The target is the ribonuclease P protein component from a Bacillota bacterium.

Target sequence: MKREFRILKHEEFREILSESPFEKSSCFVIHFRKNGNGKLRIGINVGKRNGGAVTRNKIKRQIRNIVSLHFDFAKPLDLIILVRPTYSPSLYRNAEEELKGLWTKIGERNFEKENEH

Starting nanobody binder, numbered sequentially along the chain: QVQLVESGGGVVQPGRSLRLSCAASGSTFSDLIMGWYRQAPGKQRELVASIGRSGSRKNYADSVKGRFTISRDNSKNTMYLQMNSLKPEDTAVYYCYARAVTEDEDGYWSVYDYWGQGTQVTVSS

Predicted starting complex, target first:
């Protein structure tokens, strides 16, 4: 996932998490907002309860891979993906299905009205 | 830990006004994002209004724009909802809502949502 699609700044995480709606699953919470940038932007948060530094980096790589395969990078949304403590790398197949489902729900909430015309 | 206490609900005739208050304790009030939700019988809970930490950013549901005003007084740890020109369709239980966003020393973000007990607003003749 290219750096231009990443949210890295502390203040942007706080801003998005503070006032944006979310969708949740057993392993993830995704906060989302429309942006003016014409592209998808994604921040990933993994806490110490998910494991040590090596494990947390592996989780980030897994989530970036799933997002790269299934999310539309032309959609003008900022997403923060909070990885819940129940996730571990062995759950990758379940994570793929959960994130796809969340992406569908988020798309319905933001863009479904375009199909009515 | 945040505790929210609503007041100001009641029964009023259409066209009248009510002012709801929400007192918050247990956290730094100026760090909270706050709002009002409502739930009418047989309906899903819906956002009525929200207000940012400083009070400058405000959002309203379309159904209440121009009639309701959200505000906050950070010196009194209190958020308000001024409800004017009340209609029967405004009848609901109104909930105070707060969100705290924290980051720990390891960069992990946590989001905590808090809800009041709710206060009944009934608009009928």
């Amino acid at each position: 996932m290219k750096r231009e699609f990443r949210i890295l700044k502390h203040e942007e995480f706080r801003e998005i998490l503070s006032e944006s709606p979310f969708e949740k699953s057993s392993c993830f919470v995704i906060h989302f907002r429309k942006n003016g940038n014409g592209k998808l932007r994604i921040g990933i948060n993994v806490g110490k309860r998910n494991g040590g530094a090596v494990t947390r980096n592996k989780i980030k790589r897994q989530i970036r891979n799933i997002v790269s395969l299934h999310f539309d990078f032309a959609k003008p949304l900022d997403l923060i993906i909070l990885v819940r403590p129940t996730y571990s790398p062995s759950l990758y197949r379940n994570a793929e299905e959960e994130l796809k489902g969340l992406w569908t729900k988020i798309g319905e909430r933001n863009f479904e009205k375009e199909n009515e015309h | 830990q945040v505790q929210l206490v609503e007041s100001g609900g009641g029964v009023v005739q259409p066209g009248r006004s009510l002012r709801l208050s929400c007192a918050a304790s247990g956290s730094t009030f100026s760090d909270l994002i706050m709002g009002w939700y409502r739930q009418a019988p047989g309906k899903q809970r819906e956002l009525v209004a929200s207000i940012g930490r400083s009070g400058s950013r405000k959002n309203y549901a379309d159904s209440v724009k121009g009639r309701f005003t959200i505000s906050r007084d950070n010196s009194k740890n209190t958020m308000y909802l001024q409800m004017n020109s009340l209609k029967p369709e405004d009848t609901a239980v109104y909930y105070c809502y707060a969100r705290a966003v924290t980051e720990d020393e390891d960069g992990y973000w946590s989001v905590y949502d808090y809800w009041g007990q709710g206060t009944q607003v009934t608009v009928s003749s």

All structures and effects on binding described here are computed predictions, not measurements.

## Variant 1: Ile33Ser and Trp109Tyr

Could Ile33Ser in CDR1 and Trp109Tyr in CDR3 boost the binder's affinity for the target?

Prediction: Yes, they likely boost binding, and this variant becomes the parent sequence.

Ile33 lies against target Ser18 and Glu19, whereas the smaller Ser33 touches Ser18 and hydrogen-bonds to its backbone. Tyr109 keeps the tryptophan's contacts with target His10, Phe13, Arg14, Leu17 and Asn45, and adds a hydrogen bond to His10. Either new bond may contribute.

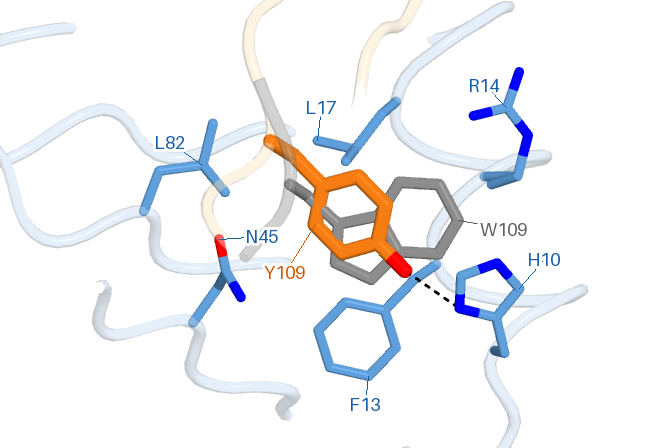
Trp109Tyr beside target His10, Phe13, Leu17 and Asn45, with the old side chain gray, the new one orange and target residues blue. Dashes in these pictures mark polar contacts in a single prediction; the text counts only contacts that most of the models share.

## Variant 2: Glu105Asp and Tyr108Thr

Do Glu105Asp and Tyr108Thr, both in CDR3, hurt binding?

Prediction: Yes, they hurt it badly, and the parent sequence stays.

In the parent, Glu105 only grazes target Lys48, while Tyr108 rests on target Gly47 and hydrogen-bonds to the backbone of Val83. The variant cannot be placed reliably on the target. Threonine may be too short to replace the ring, though its effect is not isolated.

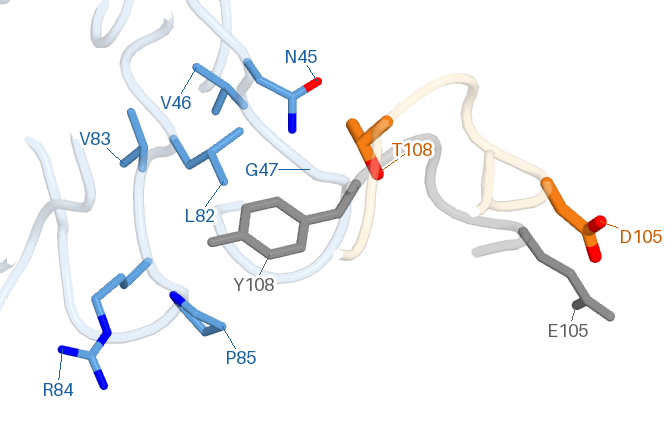
Tyr108Thr and Glu105Asp, with target Gly47, Val83 and Pro85.

## Variant 3: Arg57Ile and Val101Ile

Suppose Arg57Ile in CDR2 and Val101Ile in CDR3 were present. Would the nanobody become a poorer binder?

Prediction: Yes, a far poorer one, so neither is kept.

Arg57 forms salt bridges with target Glu15 and Glu19, which isoleucine cannot do. Val101 fits against target Arg14, Leu17 and Ser18, where extra bulk may crowd the helix. Both explanations are tentative, since the variant's position is uncertain.

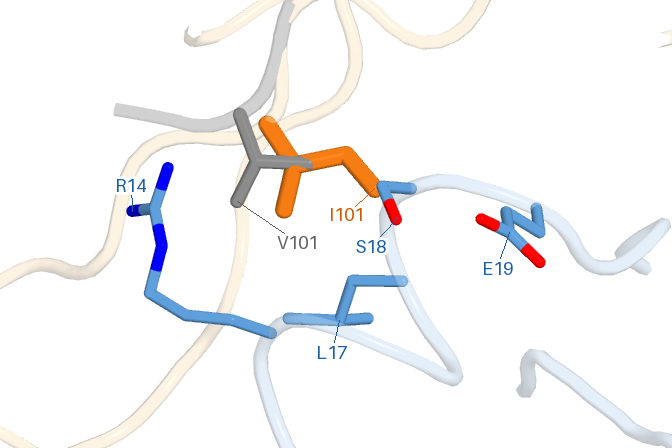
Val101Ile overlaid on the parent's pose, near target Arg14, Leu17 and Ser18.

## Variant 4: Ala100Leu and Asp106Gly

Is the variant with Ala100Leu and Asp106Gly in CDR3 expected to keep, gain or lose binding?

Prediction: It is likely to keep about the same binding. The parent sequence stays.

Neither alanine nor leucine at binder position 100 makes lasting contact with the target. Asp106 only brushes target Lys48, so glycine appears to give up little.

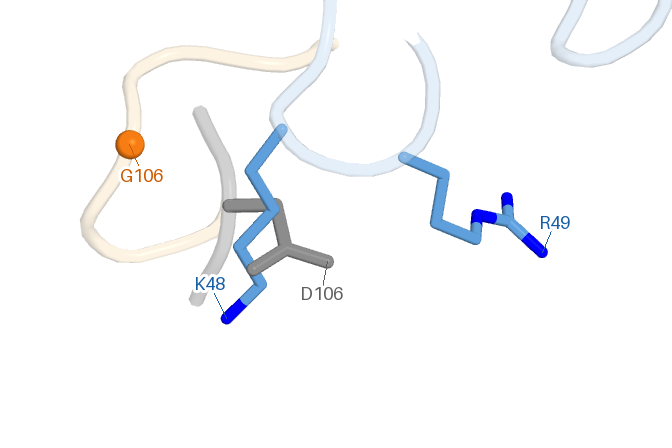
Asp106Gly near target Lys48 and Arg49.

## Variant 5: Asp106Gln and Tyr109Ser

Could the CDR3 mutations Asp106Gln and Tyr109Ser strengthen binding?

Prediction: No, they likely reduce it sharply, and both are dropped.

No dependable binding arrangement emerges. Serine cannot cover the surface that Tyr109 occupies across target His10, Phe13, Arg14, Leu17 and Asn45. That seems a likelier cause than the change at Asp106, which scarcely reaches target Lys48.

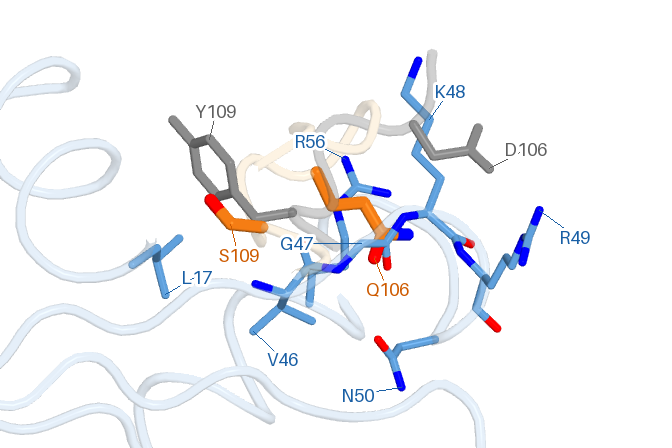
Tyr109Ser and Asp106Gln overlaid on the parent's pose, with target Leu17, Lys48 and Arg49.

## Variant 6: Val101Tyr and Gly107Arg

Does pairing Val101Tyr with Gly107Arg in CDR3 hurt binding?

Prediction: Yes, severely. The parent sequence is unchanged.

Both original residues are small and make backbone hydrogen bonds, Val101 to target Arg14 and Gly107 to target Asn45. Large side chains may prevent this close approach, and replacing glycine restricts how the loop can bend. The modelled complex is too uncertain to confirm either idea.

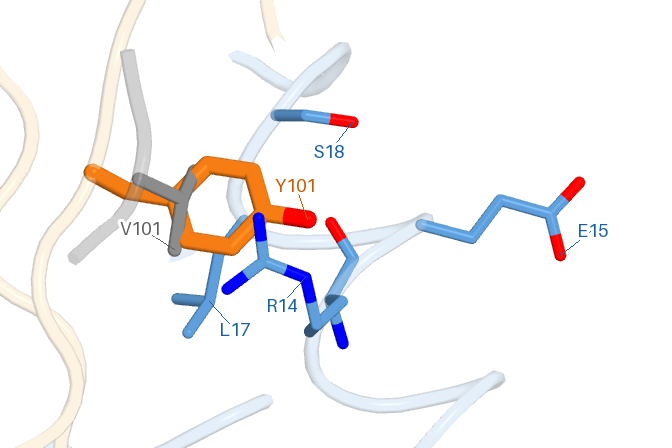
Val101Tyr overlaid on the parent's pose, beside target Arg14, Glu15, Leu17 and Ser18.

## Variant 7: Glu105Ser and Ser110His

Suppose CDR3 carried Glu105Ser and Ser110His. Would this be a poorer binder?

Prediction: No, a far better one, and it becomes the parent sequence.

The mutated residues' own contacts do not explain this: position 105 still just grazes target Lys48, and position 110 still has no stable partner. Nearby, binder Asp104 gains a salt bridge to target Arg49, and binder Tyr108 gains hydrogen bonds to the target backbone at Gly47 and Arg49. The mutations may act indirectly, by changing how the loop settles.

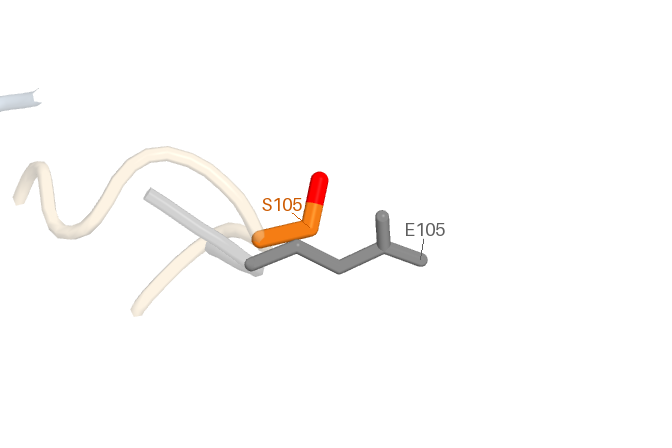
Glu105Ser, with no target residue close enough to be drawn.

## Variant 8: Arg57Phe and Arg99Ser

With Arg57Phe in CDR2 and Arg99Ser in CDR3, should we expect binding to be kept, gained or lost?

Prediction: Much of it is likely lost, so the parent sequence stays.

Phe57 lies against target Glu19 but cannot reproduce arginine's salt bridge. Ser99 loses the hydrogen bonds that Arg99 makes to the target backbone at Leu17 and Ser20. The binder adopts a different pose, suggesting that one or both arginines help set its orientation.

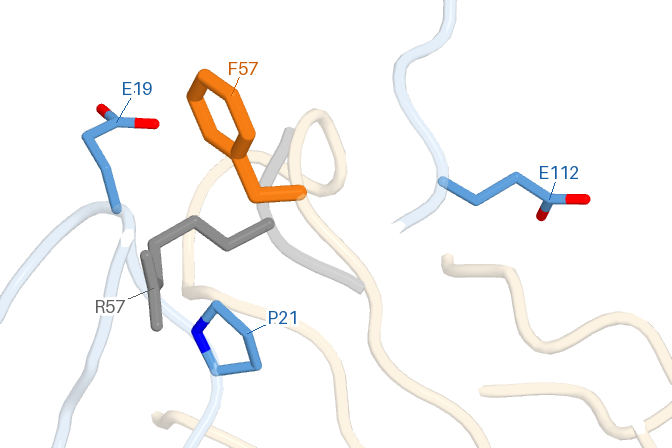
Arg57Phe near target Glu19, Pro21 and Glu112, with the parent overlaid on the new pose.

## Variant 9: Tyr109Trp and His110Tyr

Could Tyr109Trp and His110Tyr in CDR3 raise affinity?

Prediction: No, they likely reduce it, and neither is carried forward.

Tryptophan covers much the same patch as Tyr109 but lacks its hydrogen bond to target His10 and its contact with Leu82. Tyr110 only skims target Lys48. Among other rearrangements, binder Asp104 loses its salt bridge to target Arg49. This fits a preference for tyrosine at 109, although position 110 may share the responsibility.

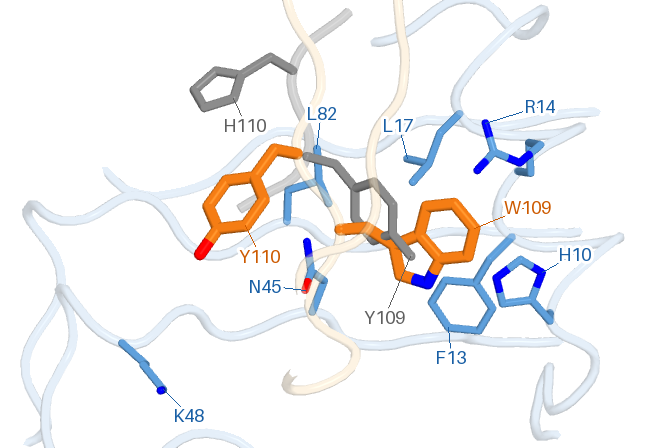
Tyr109Trp and His110Tyr, with target His10, Phe13, Lys48 and Leu82.

## Variant 10: Arg57Gln and Tyr108Glu

Do Arg57Gln in CDR2 and Tyr108Glu in CDR3 weaken binding?

Prediction: Yes, greatly. The parent sequence stays.

Neutral Gln57 gives up the salt bridge to target Glu19. Tyr108 spreads over target Gly47, Arg49, Asn50 and Pro85, with hydrogen bonds along that stretch, whereas Glu108 offers only a salt bridge to Arg49. Binder Asp104 and Asp106 lose their own bridges to that arginine, so the added charge may simply compete with them.

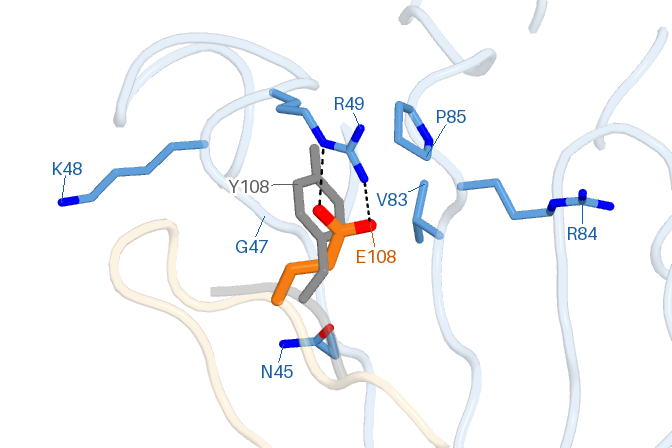
Tyr108Glu beside target Gly47, Arg49 and Pro85.

## Variant 11: Val101Ile and Val111Ile

Suppose Val101Ile and Val111Ile were present in CDR3. Would binding be poorer?

Prediction: Yes, poorer, and both valines are retained.

Ile101 still touches target Leu17 and Ser18 but loses the backbone hydrogen bond to Arg14. Ile111 keeps target His31 but leaves Leu17. Binder Tyr109 also loses its backbone bond to target Asn45, suggesting that even a little added bulk disturbs the loop's fit.

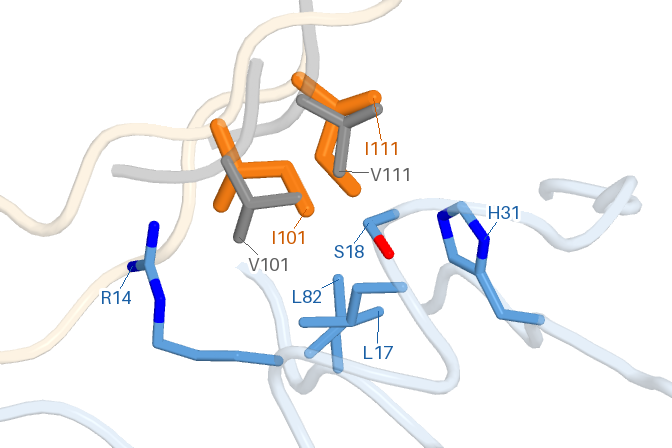
Val101Ile and Val111Ile, with target Arg14, Leu17, Ser18 and His31.

## Variant 12: Val101Thr and Val111Ala

Is a CDR3 with Val101Thr and Val111Ala expected to keep, gain or lose binding?

Prediction: It is likely to lose a great deal, so the parent sequence stays.

Threonine resembles valine in shape but is more polar, and retains contact only with target Leu17. Ala111 no longer reaches target Leu17 or His31, and the bridge from binder Asp104 to target Arg49 disappears. Together with variant 11, this suggests a need for hydrophobic side chains of closely matched size.

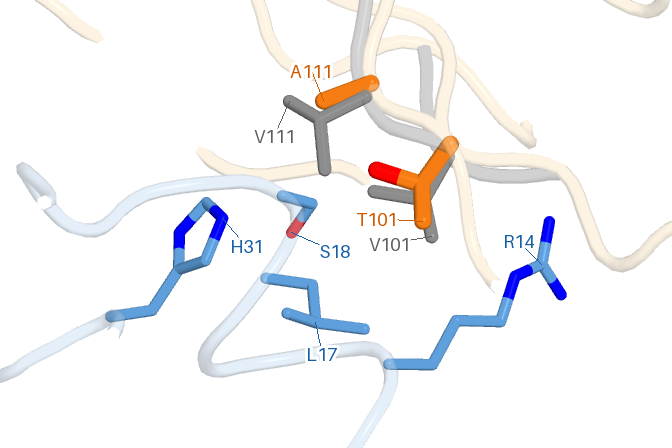
Val101Thr and Val111Ala, with target Arg14, Leu17, Ser18 and His31.

## Variant 13: Arg99Leu and Asp106Glu

Could Arg99Leu and Asp106Glu in CDR3 boost binding?

Prediction: No, they likely reduce it steeply, and both are dropped.

Leucine cannot replace Arg99's hydrogen bonds to the target backbone at Leu17 and Ser20, and instead meets target Phe22 and Val29. Glu106 forms a salt bridge with target Lys48 rather than Arg49 and loses the backbone bond to Lys48. The binder shifts, and its Ser33 leaves target Ser18. The new hydrophobic contacts apparently do not compensate.

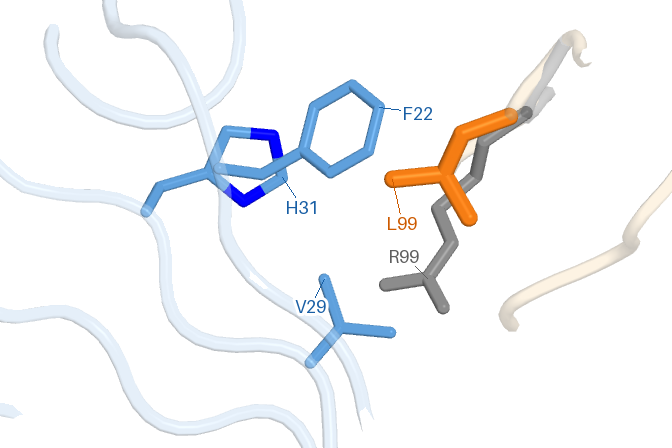
Arg99Leu near target Phe22, Val29 and His31, with the parent overlaid on the new pose.

## Variant 14: Ser105Asn and Tyr109Val

Does combining Ser105Asn and Tyr109Val in CDR3 hurt binding?

Prediction: Yes, it hurts binding. The parent sequence is unchanged.

Position 105 remains at the fringe, near target Lys48. Val109 preserves contact with target Leu17 and the backbone bond to Asn45, but gives up His10, Phe13 and Leu82. Valine seems to do only part of the aromatic ring's job.

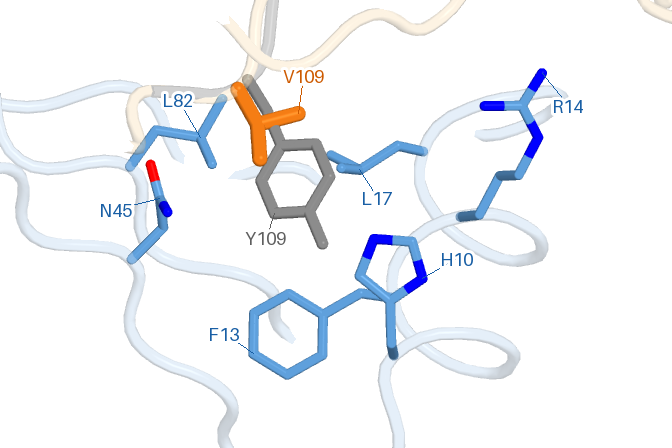
Tyr109Val among target His10, Phe13, Leu17, Asn45 and Leu82.

## Variant 15: Glu103Tyr and Asp106Tyr

Suppose CDR3 carried Glu103Tyr and Asp106Tyr. Would the nanobody be a poorer binder?

Prediction: No, a better one, and it becomes the parent sequence.

Tyr103 rests against target His10, which glutamate hardly reaches. Tyr106 keeps the backbone bond to target Lys48 and replaces a salt bridge to Arg49 with packing and a hydrogen bond. Binder Asp104 also loses its bridge to Arg49. Aromatic rings pair well with histidine and arginine, which may outweigh the lost charge pairs.

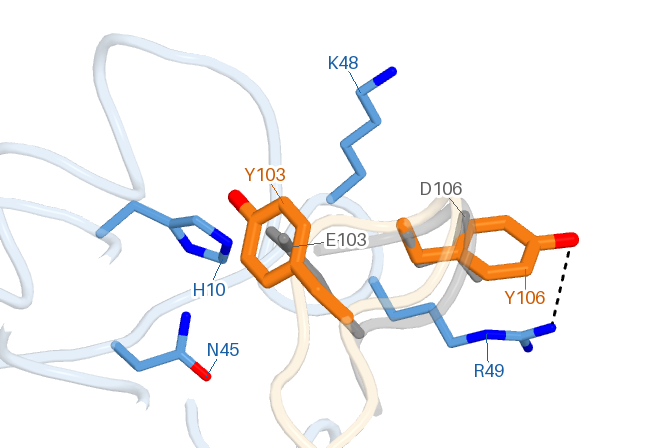
Asp106Tyr and Glu103Tyr, with target His10, Lys48 and Arg49.

## Variant 16: Arg53Tyr and Ala100Leu

Is the variant with Arg53Tyr in CDR2 and Ala100Leu in CDR3 expected to keep, gain or lose binding?

Prediction: It is likely to gain binding, and it becomes the parent sequence.

Arg53 puts a positive charge close to target Arg14. Tyrosine removes that likely repulsion and lies along target Arg14, Glu15 and Ser18, while binder Arg57 gains packing against target Glu19. Leu100 makes no lasting contact, as in variant 4, so Tyr53 is the more plausible contributor, though it is not tested alone.

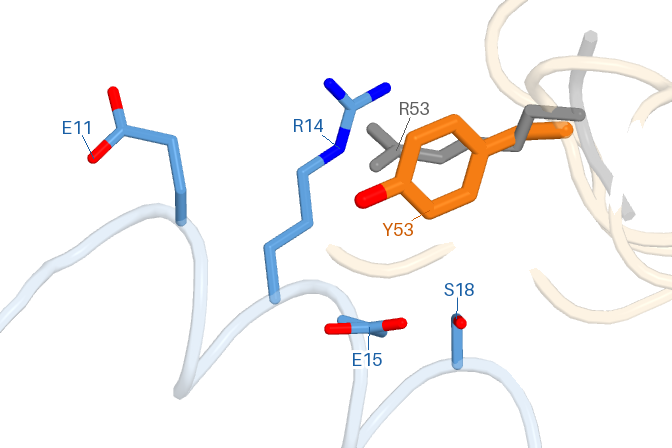
Arg53Tyr beside target Glu11, Arg14, Glu15 and Ser18.

## Variant 17: Tyr53Ser and Asp113Ser

Could Tyr53Ser in CDR2 and Asp113Ser in CDR3 improve affinity?

Prediction: No, they likely reduce it, so neither is kept.

Ser53 loses the ring's contacts with target Arg14, Glu15 and Ser18, and binder Asp31 loses its salt bridge to Arg14. Position 113 has no steady contact either way. This suggests that Tyr53 supplies useful packing beyond merely being uncharged.

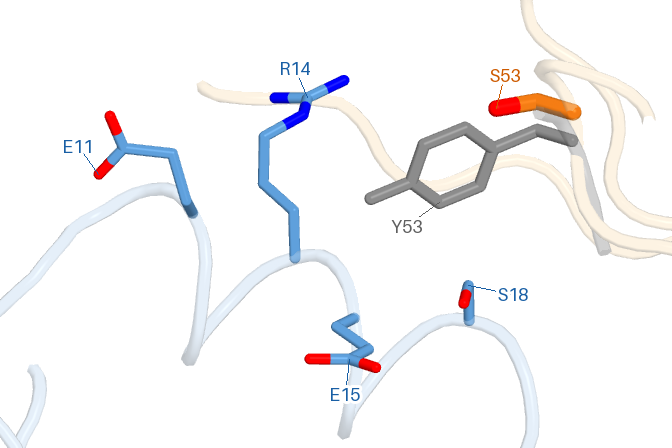
Tyr53Ser beside target Glu11, Arg14, Glu15 and Ser18.

## Variant 18: Ser33Arg and Asp113Phe

Do Ser33Arg in CDR1 and Asp113Phe in CDR3 hurt binding?

Prediction: Yes, heavily, and the parent sequence stays.

Ser33 sits against target Ser18 and bonds to its backbone, where a long arginine may not fit. Asp113 has no stable target partner, but phenylalanine there could alter the loop. Without a trustworthy model of the complex, the cause remains open.

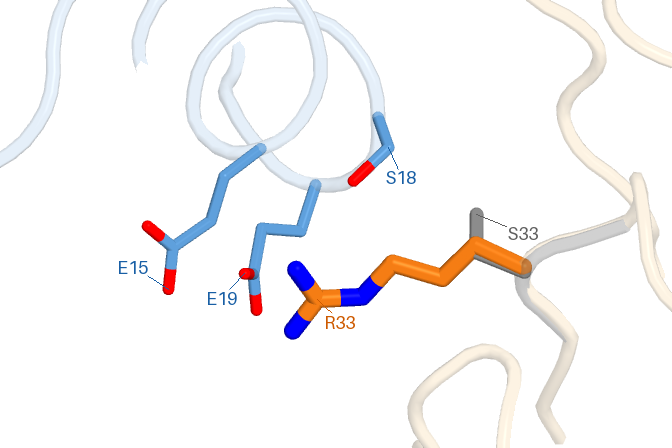
Ser33Arg overlaid on the parent's pose, near target Glu15, Ser18 and Glu19.

## What the target wants

Variant 16 is the best design overall, with a confidently modelled interface and far better predicted binding than the start. It carries Ile33Ser, Arg53Tyr, Ala100Leu, Glu103Tyr, Glu105Ser, Asp106Tyr, Trp109Tyr and Ser110His.

Final sequence: QVQLVESGGGVVQPGRSLRLSCAASGSTFSDLSMGWYRQAPGKQRELVASIGYSGSRKNYADSVKGRFTISRDNSKNTMYLQMNSLKPEDTAVYYCYARLVTYDSYGYYHVYDYWGQGTQVTVSS

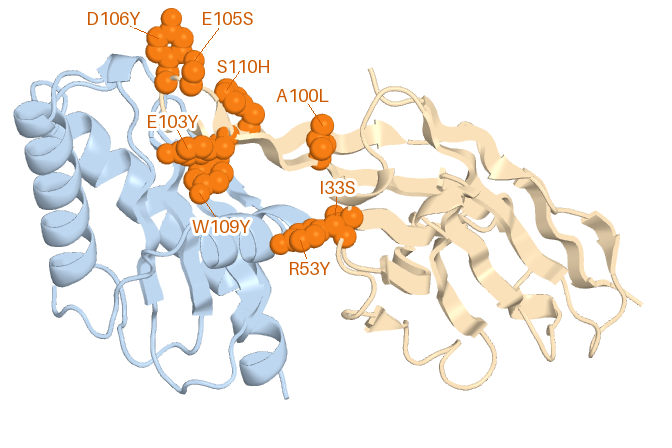
The final complex, with the target pale blue, the binder pale orange and side chains that differ from the start as orange spheres.

Because the mutations come in pairs, preferences at single positions are inferences. Along the target helix from His10 to Glu19, the predictions favor a binder with a small polar Ser33, tyrosines at 53, 103 and 109, and compact valines at 101 and 111 against target Leu17. They favor charges with specific partners: binder Asp31 with target Arg14, Arg57 with target Glu15 and Glu19, and Arg99 with the target backbone at the helix's end.

Along target Asn45 to Asn50, they favor binder Gly107 flanked by tyrosines at 106 and 108, which both pack and hydrogen-bond. Binder Ser105 and His110 are favored as a pair despite making little direct contact.

The predictions argue against replacing binder Arg57 or Arg99, shrinking the rings at 53, 108 or 109, resizing the valines, placing large side chains at 33 or 107, or putting a positive charge beside target Arg14.